# Reading a nanobody interface with a DUF4287 protein

The target is a DUF4287 domain-containing protein from Pedobacter sp. KBW06, and the sequence here may cover just one domain. Its binding site is a charge-rich helical surface with adjoining loops.

Target sequence: MSFQAYLKTIKEKTGLGPVDFKKIADEKGFSENGQLKTNIKATEIVNWLKQDFELGHGHAMAVYALLKGIKDEKSA

Starting binder, a 122-residue nanobody: QVQLVESGGGSAQPGGSLRLSCAVSGSISSFYVAGWFRQAPGKQRELVARIRREDGSTNYADSVKGRFTISRDNGWNTVYLQSNSLKPEDSAVYYCNVLLKRSGSPSYTPYWGQGTQVTVSS

Modelled complex:
């Protein structure tokens, strides 16, 4: 599944996109200016997204990749 | 505590309309987004509509575009879903969902209502 397909499904399931998840993560204390703090583990992000947004593992990892800076909303 | 109470559900004929309301109460410092989801028997819960506090922008599921309108009062005490041109396929339990901060809390947390049944006769 392409990264854009993950983002499409996330938007369909939650109504939220990359900007939203960055803002929410900043407010949660997981990130600063949309970038994950160095002490935050992938498992913490995945568990948060599964719990609060009912995302599956692959979709939660896609949001993690956004927050980690590995991917952005233009990534293929 | 934060509570969401949906109302306005019920039965409708095809082509009819219903206006759903979601009363939000509690000690709330700010809202991020509000929305409506629905779940039919045997199906996954799906997004119907969202509205953002910051700029009022909305998102709709393709299946309801042009027929449903999400809105809210100025104080975000009530979120609405105006559901027009109803079809039997719109029959579901409709849930209000908000992402908000409680007073004294540093972070946005999702809250869900208990749901209101919408039934459109076939």
């Amino acid at each position: 599944m392409s990264f854009q397909a993950y983002l499409k499904t996330i938007k369909e399931k939650t109504g939220l996109g990359p900007v939203d998840f960055k803002k929410i993560a900043d407010e949660k204390g997981f990130s600063e200016n949309g970038q994950l703090k160095t002490n935050i583990k992938a498992t913490e992000i995945v568990n948060w997204l599964k719990q609060d947004f009912e995302l599956g593992h692959g979709h939660a990892m896609a949001v993690y990749a956004l927050l980690k800076g590995i991917k952005d909303e233009k990534s293929a | 505590q934060v509570q969401l109470v949906e109302s306005g559900g019920g039965s409708a004929q095809p082509g009819g309309s219903l206006r759903l309301s979601c009363a939000v109460s509690g000690s709330i410092s700010s809202f991020y987004v509000a929305g409506w989801f629905r779940q039919a028997p045997g199906k996954q819960r799906e997004l119907v509509a969202r509205i953002r506090r910051e700029d009022g922008s909305t998102n709709y599921a393709d299946s309801v575009k042009g027929r449903f309108t999400i809105s809210r009062d100025n104080g975000w005490n009530t979120v609405y879903l105006q559901s027009n041109s109803l079809k039997p396929e719109d029959s579901a339990v409709y849930y209000c969902n908000v992402l908000l901060k409680r007073s004294g809390s540093p972070s946005y947390t999702p809250y869900w209502g208990q749901g209101t049944q919408v039934t459109v006769s076939s």

Numbering is sequential along each chain and follows no antibody scheme. The site comprises the target's helical Lys11 to Thr14, Asp20, Lys23, Ile24, Glu27, Lys28, Asp52 and Phe53, plus Gly15, Leu16 and Glu54 in loops.

Every structure and every effect on binding here is computed, and none is measured. Each mutant changes the working design, the best binder up to that point.

## 1. Binder positions 32 and 52

Does glycine in place of Tyr32, with glutamine in place of Arg52, hurt or help binding?

It hurts badly, by prediction. In the starting design, Tyr32 in CDR1 hydrogen-bonds to target Asp20 and rests against target Lys23, while Arg52 in CDR2 forms a salt bridge with the same aspartate. The mutant cannot be placed reliably, perhaps because it gives up both the ring and the charge.

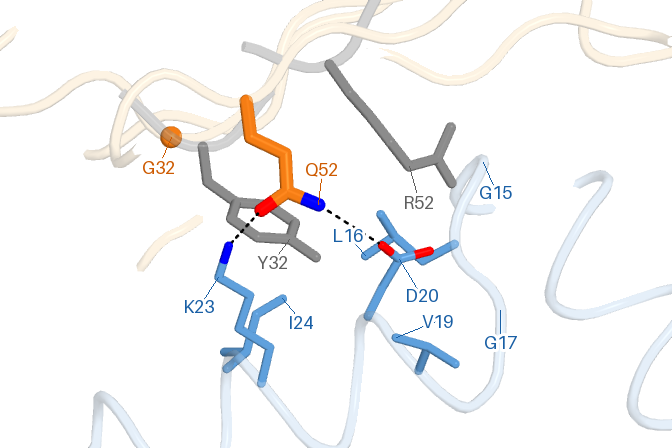
Gln52 and Gly32 near target Asp20, Lys23 and Ile24, with old side chains gray, new ones orange and target residues blue. In every panel, a dashed line is a polar contact in that particular model; the text follows the consensus of the predictions, so the two can differ.

## 2. Binder positions 106 and 108

Is the mutant with leucine in place of both Pro106 and Tyr108 a stronger binder than the working design?

No, it is predicted to be far weaker. In CDR3, Tyr108 lies against target Glu27 and Pro106 grazes it. The model finds no dependable arrangement for the mutant; losing a rigid proline and an aromatic ring may unsettle the loop.

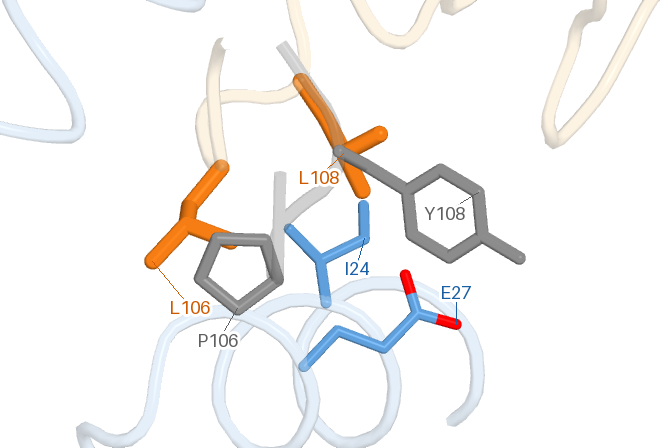
Leu106 and Leu108 with target Ile24 and Glu27.

## 3. Binder positions 53 and 109

With aspartate in place of both Arg53 and Thr109, would you call the binder stronger or weaker?

Stronger, as modelled, and this becomes the working design. Neither original residue has a steady target contact, nor does Asp53. Asp109 in CDR3 gains a salt bridge with target Lys28, though it sits near the like-charged target Asp52, and binder Glu54 loses its bridge to target Lys23. The new charge pair is a plausible benefit, but the two changes share the credit.

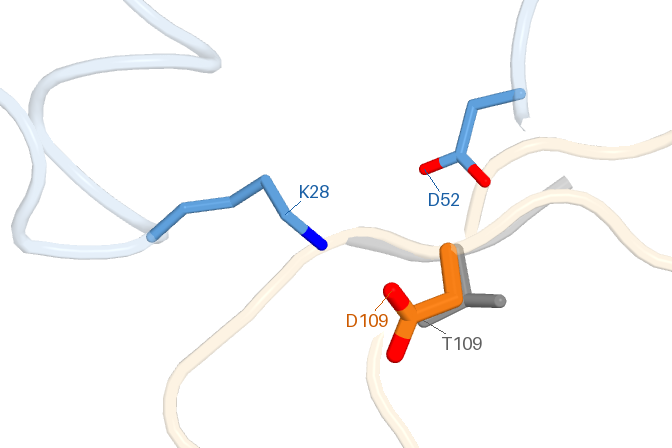
Asp109 with target Lys28 and Asp52.

## 4. Binder positions 50 and 52

Is the mutant with tyrosine in place of Arg50 and lysine in place of Arg52 a poorer binder?

Yes, far poorer in the prediction. Lys52 preserves the salt bridge to target Asp20. Tyr50 in CDR2 leans on target Lys11 and Gly15 but lacks the arginine's hydrogen bond to the backbone of target Thr14. Surface contact may be a poor substitute for that bond.

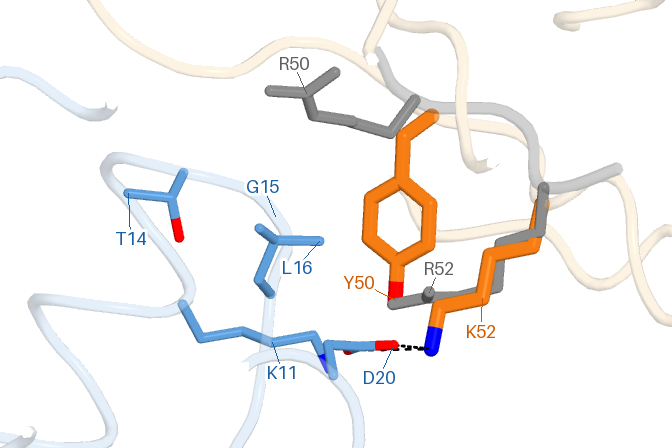
Tyr50 and Lys52 with target Lys11, Thr14, Gly15 and Asp20.

## 5. Binder positions 32 and 52

Is phenylalanine in place of Tyr32, with leucine in place of Arg52, harmful or helpful?

Very harmful, the model suggests. Without a hydroxyl, Phe32 cannot hydrogen-bond to target Asp20, and it keeps contact with target Lys23 but not Ile24. Leu52 only brushes target Asp20, with no salt bridge. Stripping both polar partners from that aspartate may be the cost.

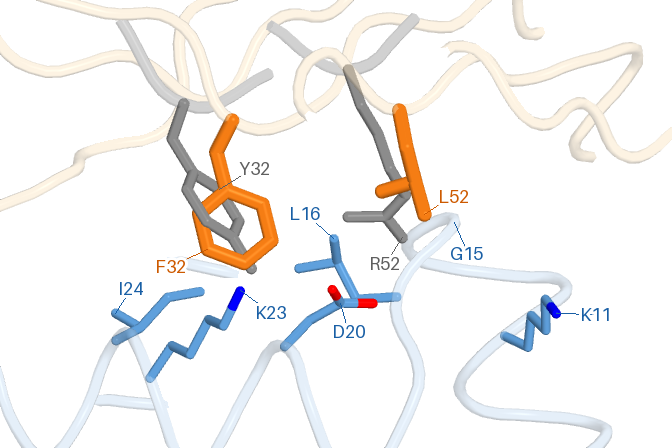
Phe32 and Leu52 with target Asp20, Lys23 and Ile24.

## 6. Binder positions 33 and 106

Does alanine in place of Val33, with threonine in place of Pro106, leave binding better or worse?

Better, by prediction, and both changes enter the working design. Ala33 gives up the valine's contact with target Leu16, while Thr106 grazes target Glu27 and Lys28. The gains lie elsewhere: binder Arg50 meets target Leu16, binder Arg52 settles against target Asp20, and binder Glu54 regains its bridge to target Lys23. The loops may seat more comfortably, though neither change is tested alone.

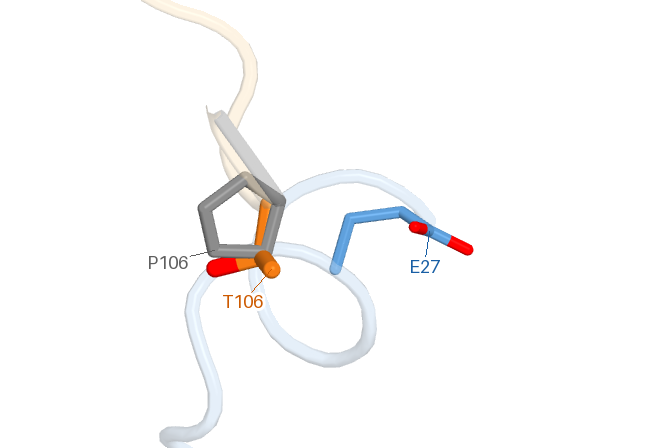
Thr106 with target Glu27.

## 7. Binder positions 50 and 110

Say whether phenylalanine in place of Arg50, with alanine in place of Pro110, hurts or helps.

It hurts predicted binding greatly. Phe50 still covers target Gly15 and Leu16 but cannot hydrogen-bond to the backbone of target Thr14, the bond that tyrosine also loses. In CDR3, Ala110 hardly reaches target Asp52, against which the proline rests. Either loss could matter.

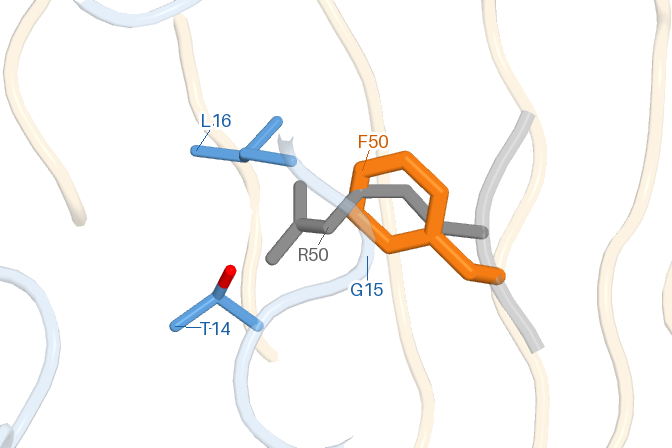
Phe50 with target Thr14, Gly15 and Leu16.

## 8. Binder positions 107 and 110

Is the mutant with tyrosine in place of Ser107 and leucine in place of Pro110 a stronger binder?

No, it is expected to be much weaker. Ser107 sits against target Lys28 and Pro110 against target Asp52. Bulkier side chains might crowd these spots, but the mutant's placement is too uncertain to tell.

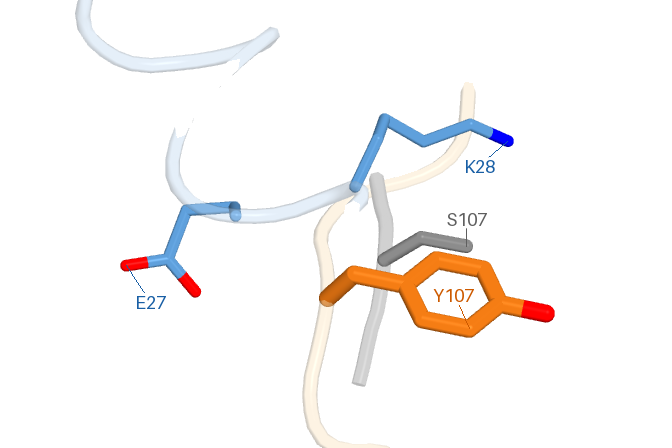
Tyr107 with target Glu27 and Lys28.

## 9. Binder positions 32 and 109

Would isoleucine in place of Tyr32, with glutamate in place of Asp109, give a stronger or weaker binder?

A much weaker one, as computed. Ile32 touches target Ile24 but abandons target Asp20 and Lys23. Glu109 keeps the negative charge yet only skims target Lys28, without a salt bridge. Matching charges evidently need the right geometry too.

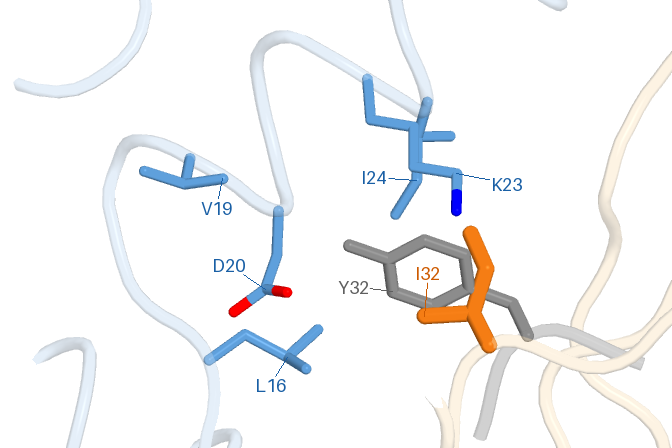
Ile32 with target Asp20, Lys23 and Ile24.

## 10. Binder positions 52 and 108

Is the mutant with lysine in place of Arg52 and proline in place of Tyr108 a poorer binder?

Yes, it is predicted to be poorer. Lys52 retains the bridge to target Asp20 but loses the arginine's hydrogen bond to the backbone of target Gly15. Pro108 keeps contact with target Glu27 and adds a backbone hydrogen bond to target Lys28. That gain may be outweighed as binder Tyr32 loses close contact with target Asp20 and Lys23, and binder Leu99 leaves target Phe53.

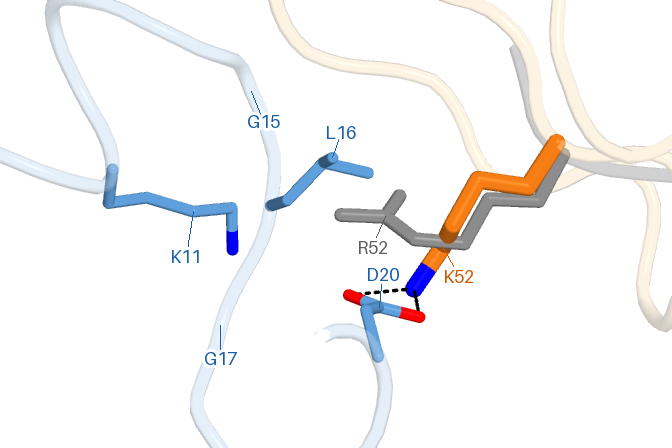
Lys52 with target Gly15, Leu16 and Asp20.

## 11. Binder positions 99 and 109

Is valine in place of Leu99, with leucine in place of Asp109, harmful or helpful?

Severely harmful, according to the model. Leu99 in CDR3 makes a hydrophobic contact with target Phe53; the shorter valine loses it and merely grazes target Ile24. Leu109 removes the like-charge pairing with target Asp52 but also the bridge to target Lys28. The losses seem to outweigh the relief.

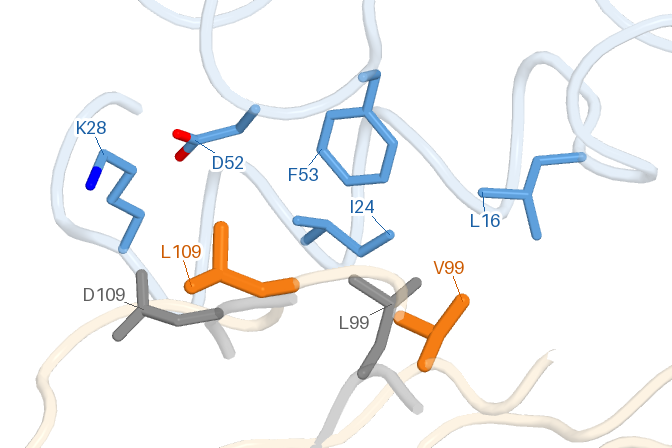
Val99 and Leu109 with target Ile24, Lys28, Asp52 and Phe53.

## 12. Binder positions 32 and 107

Tell me whether methionine in place of Tyr32, with asparagine in place of Ser107, leaves binding better or worse.

Worse, in the prediction. Flexible Met32 covers target Asp20, Lys23 and Ile24 as the tyrosine does, but without the hydrogen bond to the aspartate. Asn107 keeps the serine's contact with target Lys28. Binder Arg52 and Glu54 also lose bonds, so filling the tyrosine's space may not be enough.

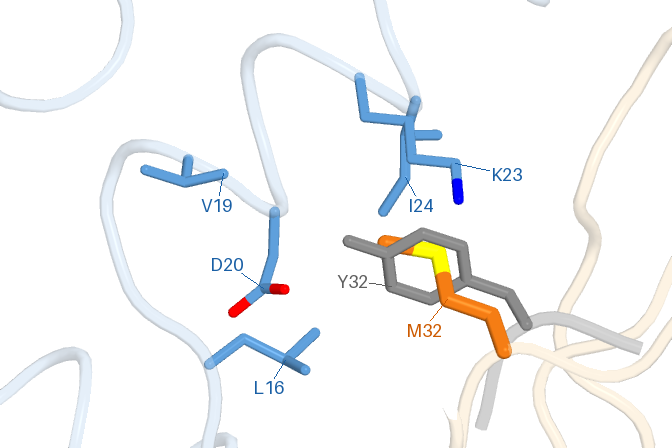
Met32 with target Asp20, Lys23 and Ile24.

## 13. Binder positions 52 and 59

Does leucine in place of Arg52, with tyrosine in place of Asn59, hurt or help?

It helps predicted binding, and the working design takes both changes. Tyr59 in CDR2 keeps the asparagine's contacts with target Lys11 and Gly15, and its broad ring extends to target Glu12. Leu52 only brushes target Leu16 and Asp20, giving up the salt bridge and the bond to target Gly15, but it also removes a positive charge near target Lys11. Unlike in mutant 5, binder Tyr32 remains to bond with target Asp20, which may make the arginine dispensable.

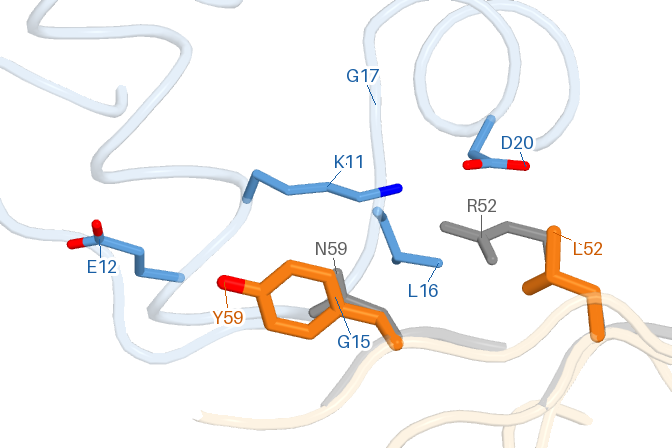
Leu52 and Tyr59 with target Lys11, Glu12, Gly15, Leu16 and Asp20.

## 14. Binder positions 32 and 52

Is the mutant with glycine in place of Tyr32 and aspartate in place of Leu52 a stronger binder?

No, it is modelled as far weaker, with no trustworthy placement. Glycine removes the ring and hydroxyl that engage target Asp20, and the new aspartate, replacing a leucine that brushes that residue, could repel it.

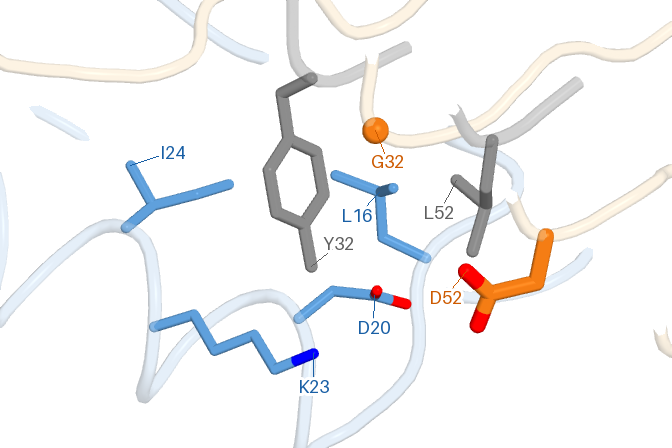
Binder Gly32 and Asp52 with target Leu16, Asp20, Lys23 and Ile24.

## 15. Binder positions 99 and 110

With glutamate in place of Leu99 and alanine in place of Pro110, is the binder stronger or weaker?

Far weaker, by prediction. The binder docks differently, and the two positions leave target Phe53 and Asp52. Glu99 instead touches target Val19 and bridges to target Lys22, near the like-charged target Glu73, which Ala110 contacts. A carboxylate probably suits the original hydrophobic spot poorly.

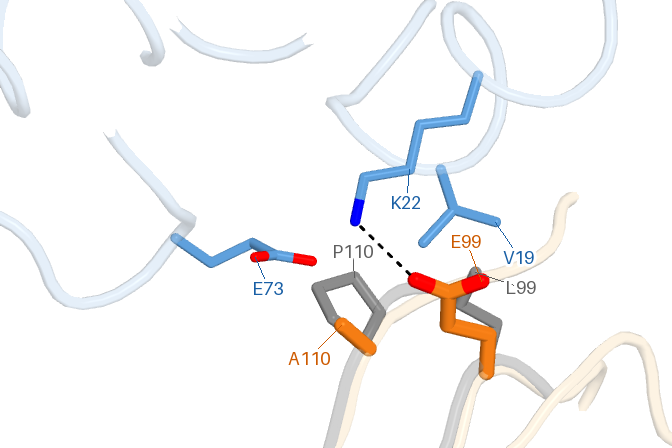
Glu99 and Ala110 with target Val19, Lys22 and Glu73, the old binder laid onto the new pose.

## 16. Binder positions 59 and 110

Is the mutant with glutamine in place of Tyr59 and alanine in place of Pro110 a poorer binder?

Yes, a far poorer one, as computed. Gln59 hydrogen-bonds to target Lys11 but loses the ring's contacts with target Glu12 and Gly15. Ala110 still touches target Asp52. Broad coverage at 59 may be worth more than exposed hydrogen bonds, or the loop may miss proline's stiffness.

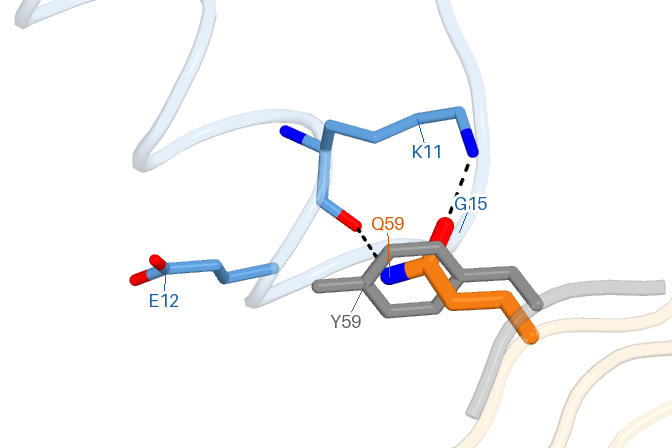
Gln59 with target Lys11, Glu12 and Gly15.

## 17. Binder positions 59 and 101

Is lysine in place of Tyr59, with proline in place of Lys101, harmful or helpful?

Very harmful to predicted binding, and no reliable complex emerges. Proline cannot make the salt bridge from Lys101 in CDR3 to target Glu27, and Lys59 would put a positive charge where the ring meets target Lys11. Either could be responsible.

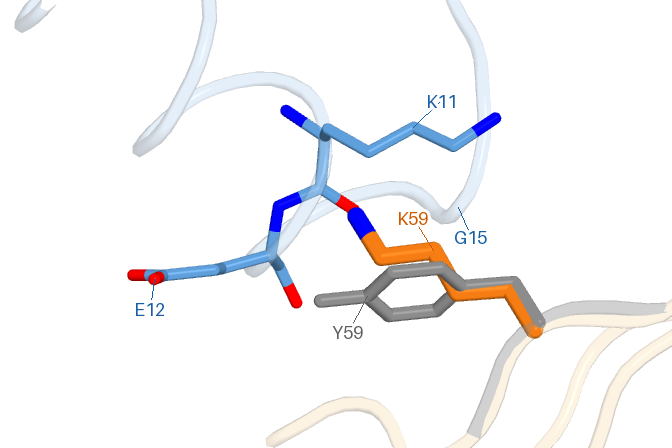
Lys59 with target Lys11, Glu12 and Gly15, the mutant laid onto the earlier design's pose.

## 18. Binder positions 99 and 108

Does valine in place of Leu99, with isoleucine in place of Tyr108, leave binding better or worse?

Worse, the model predicts. Ile108 preserves the contact with target Glu27 and adds a backbone hydrogen bond to target Lys28, but Val99 scarcely reaches target Phe53. As in mutant 11, valine seems too short.

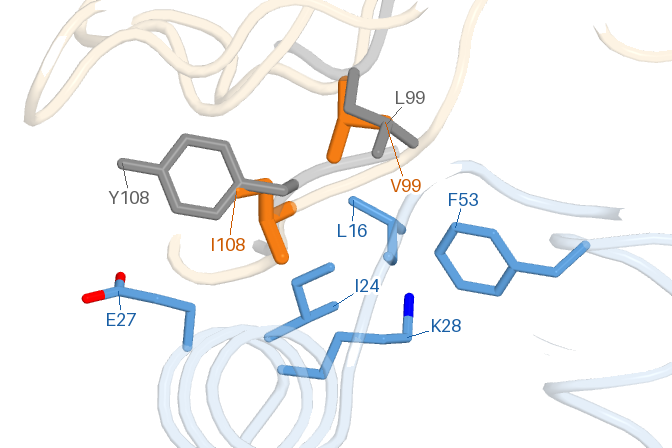
Val99 and Ile108 with target Ile24, Glu27, Lys28 and Phe53.

## What this target wants from a binder

The best design is mutant 13, which carries Ala33, Leu52, Asp53, Tyr59, Thr106 and Asp109. It is predicted to bind far better than the starting nanobody, with a confidently modelled interface.

Final binder sequence: QVQLVESGGGSAQPGGSLRLSCAVSGSISSFYAAGWFRQAPGKQRELVARILDEDGSTYYADSVKGRFTISRDNGWNTVYLQSNSLKPEDSAVYYCNVLLKRSGSTSYDPYWGQGTQVTVSS

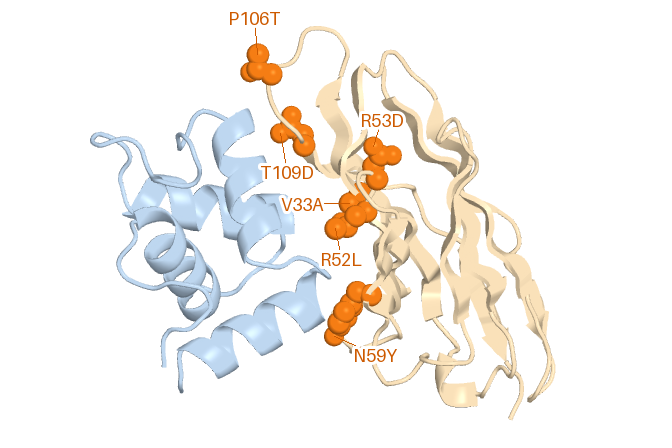
The whole final complex, target pale blue and binder pale orange, with side chains that differ from the start as orange spheres.

Because the changes come in pairs, single-position lessons are inferences. The predictions favor tyrosine at binder position 32, offering a hydroxyl to target Asp20 and a ring to target Lys23 and Ile24. They also favor arginine at 50 for the backbone of target Thr14, tyrosine at 59 across target Lys11, Glu12 and Gly15, and a hydrophobic side chain with leucine's reach at 99 for target Phe53. Binder Ser107, Tyr108 and Pro110 fit against target Lys28, Glu27 and Asp52, respectively.

Complementary charges complete the modelled interface: binder Lys101 with target Glu27, binder Asp109 with target Lys28, binder Glu54 with target Lys23, and framework Arg45 with target Glu54. Position 52 can do without its charge, at least alongside binder Tyr32 and Tyr59.

The predictions argue against replacing binder Tyr32 or Pro110, putting an aromatic ring at 50, shortening or charging 99, and trading Asp109 for glutamate or leucine.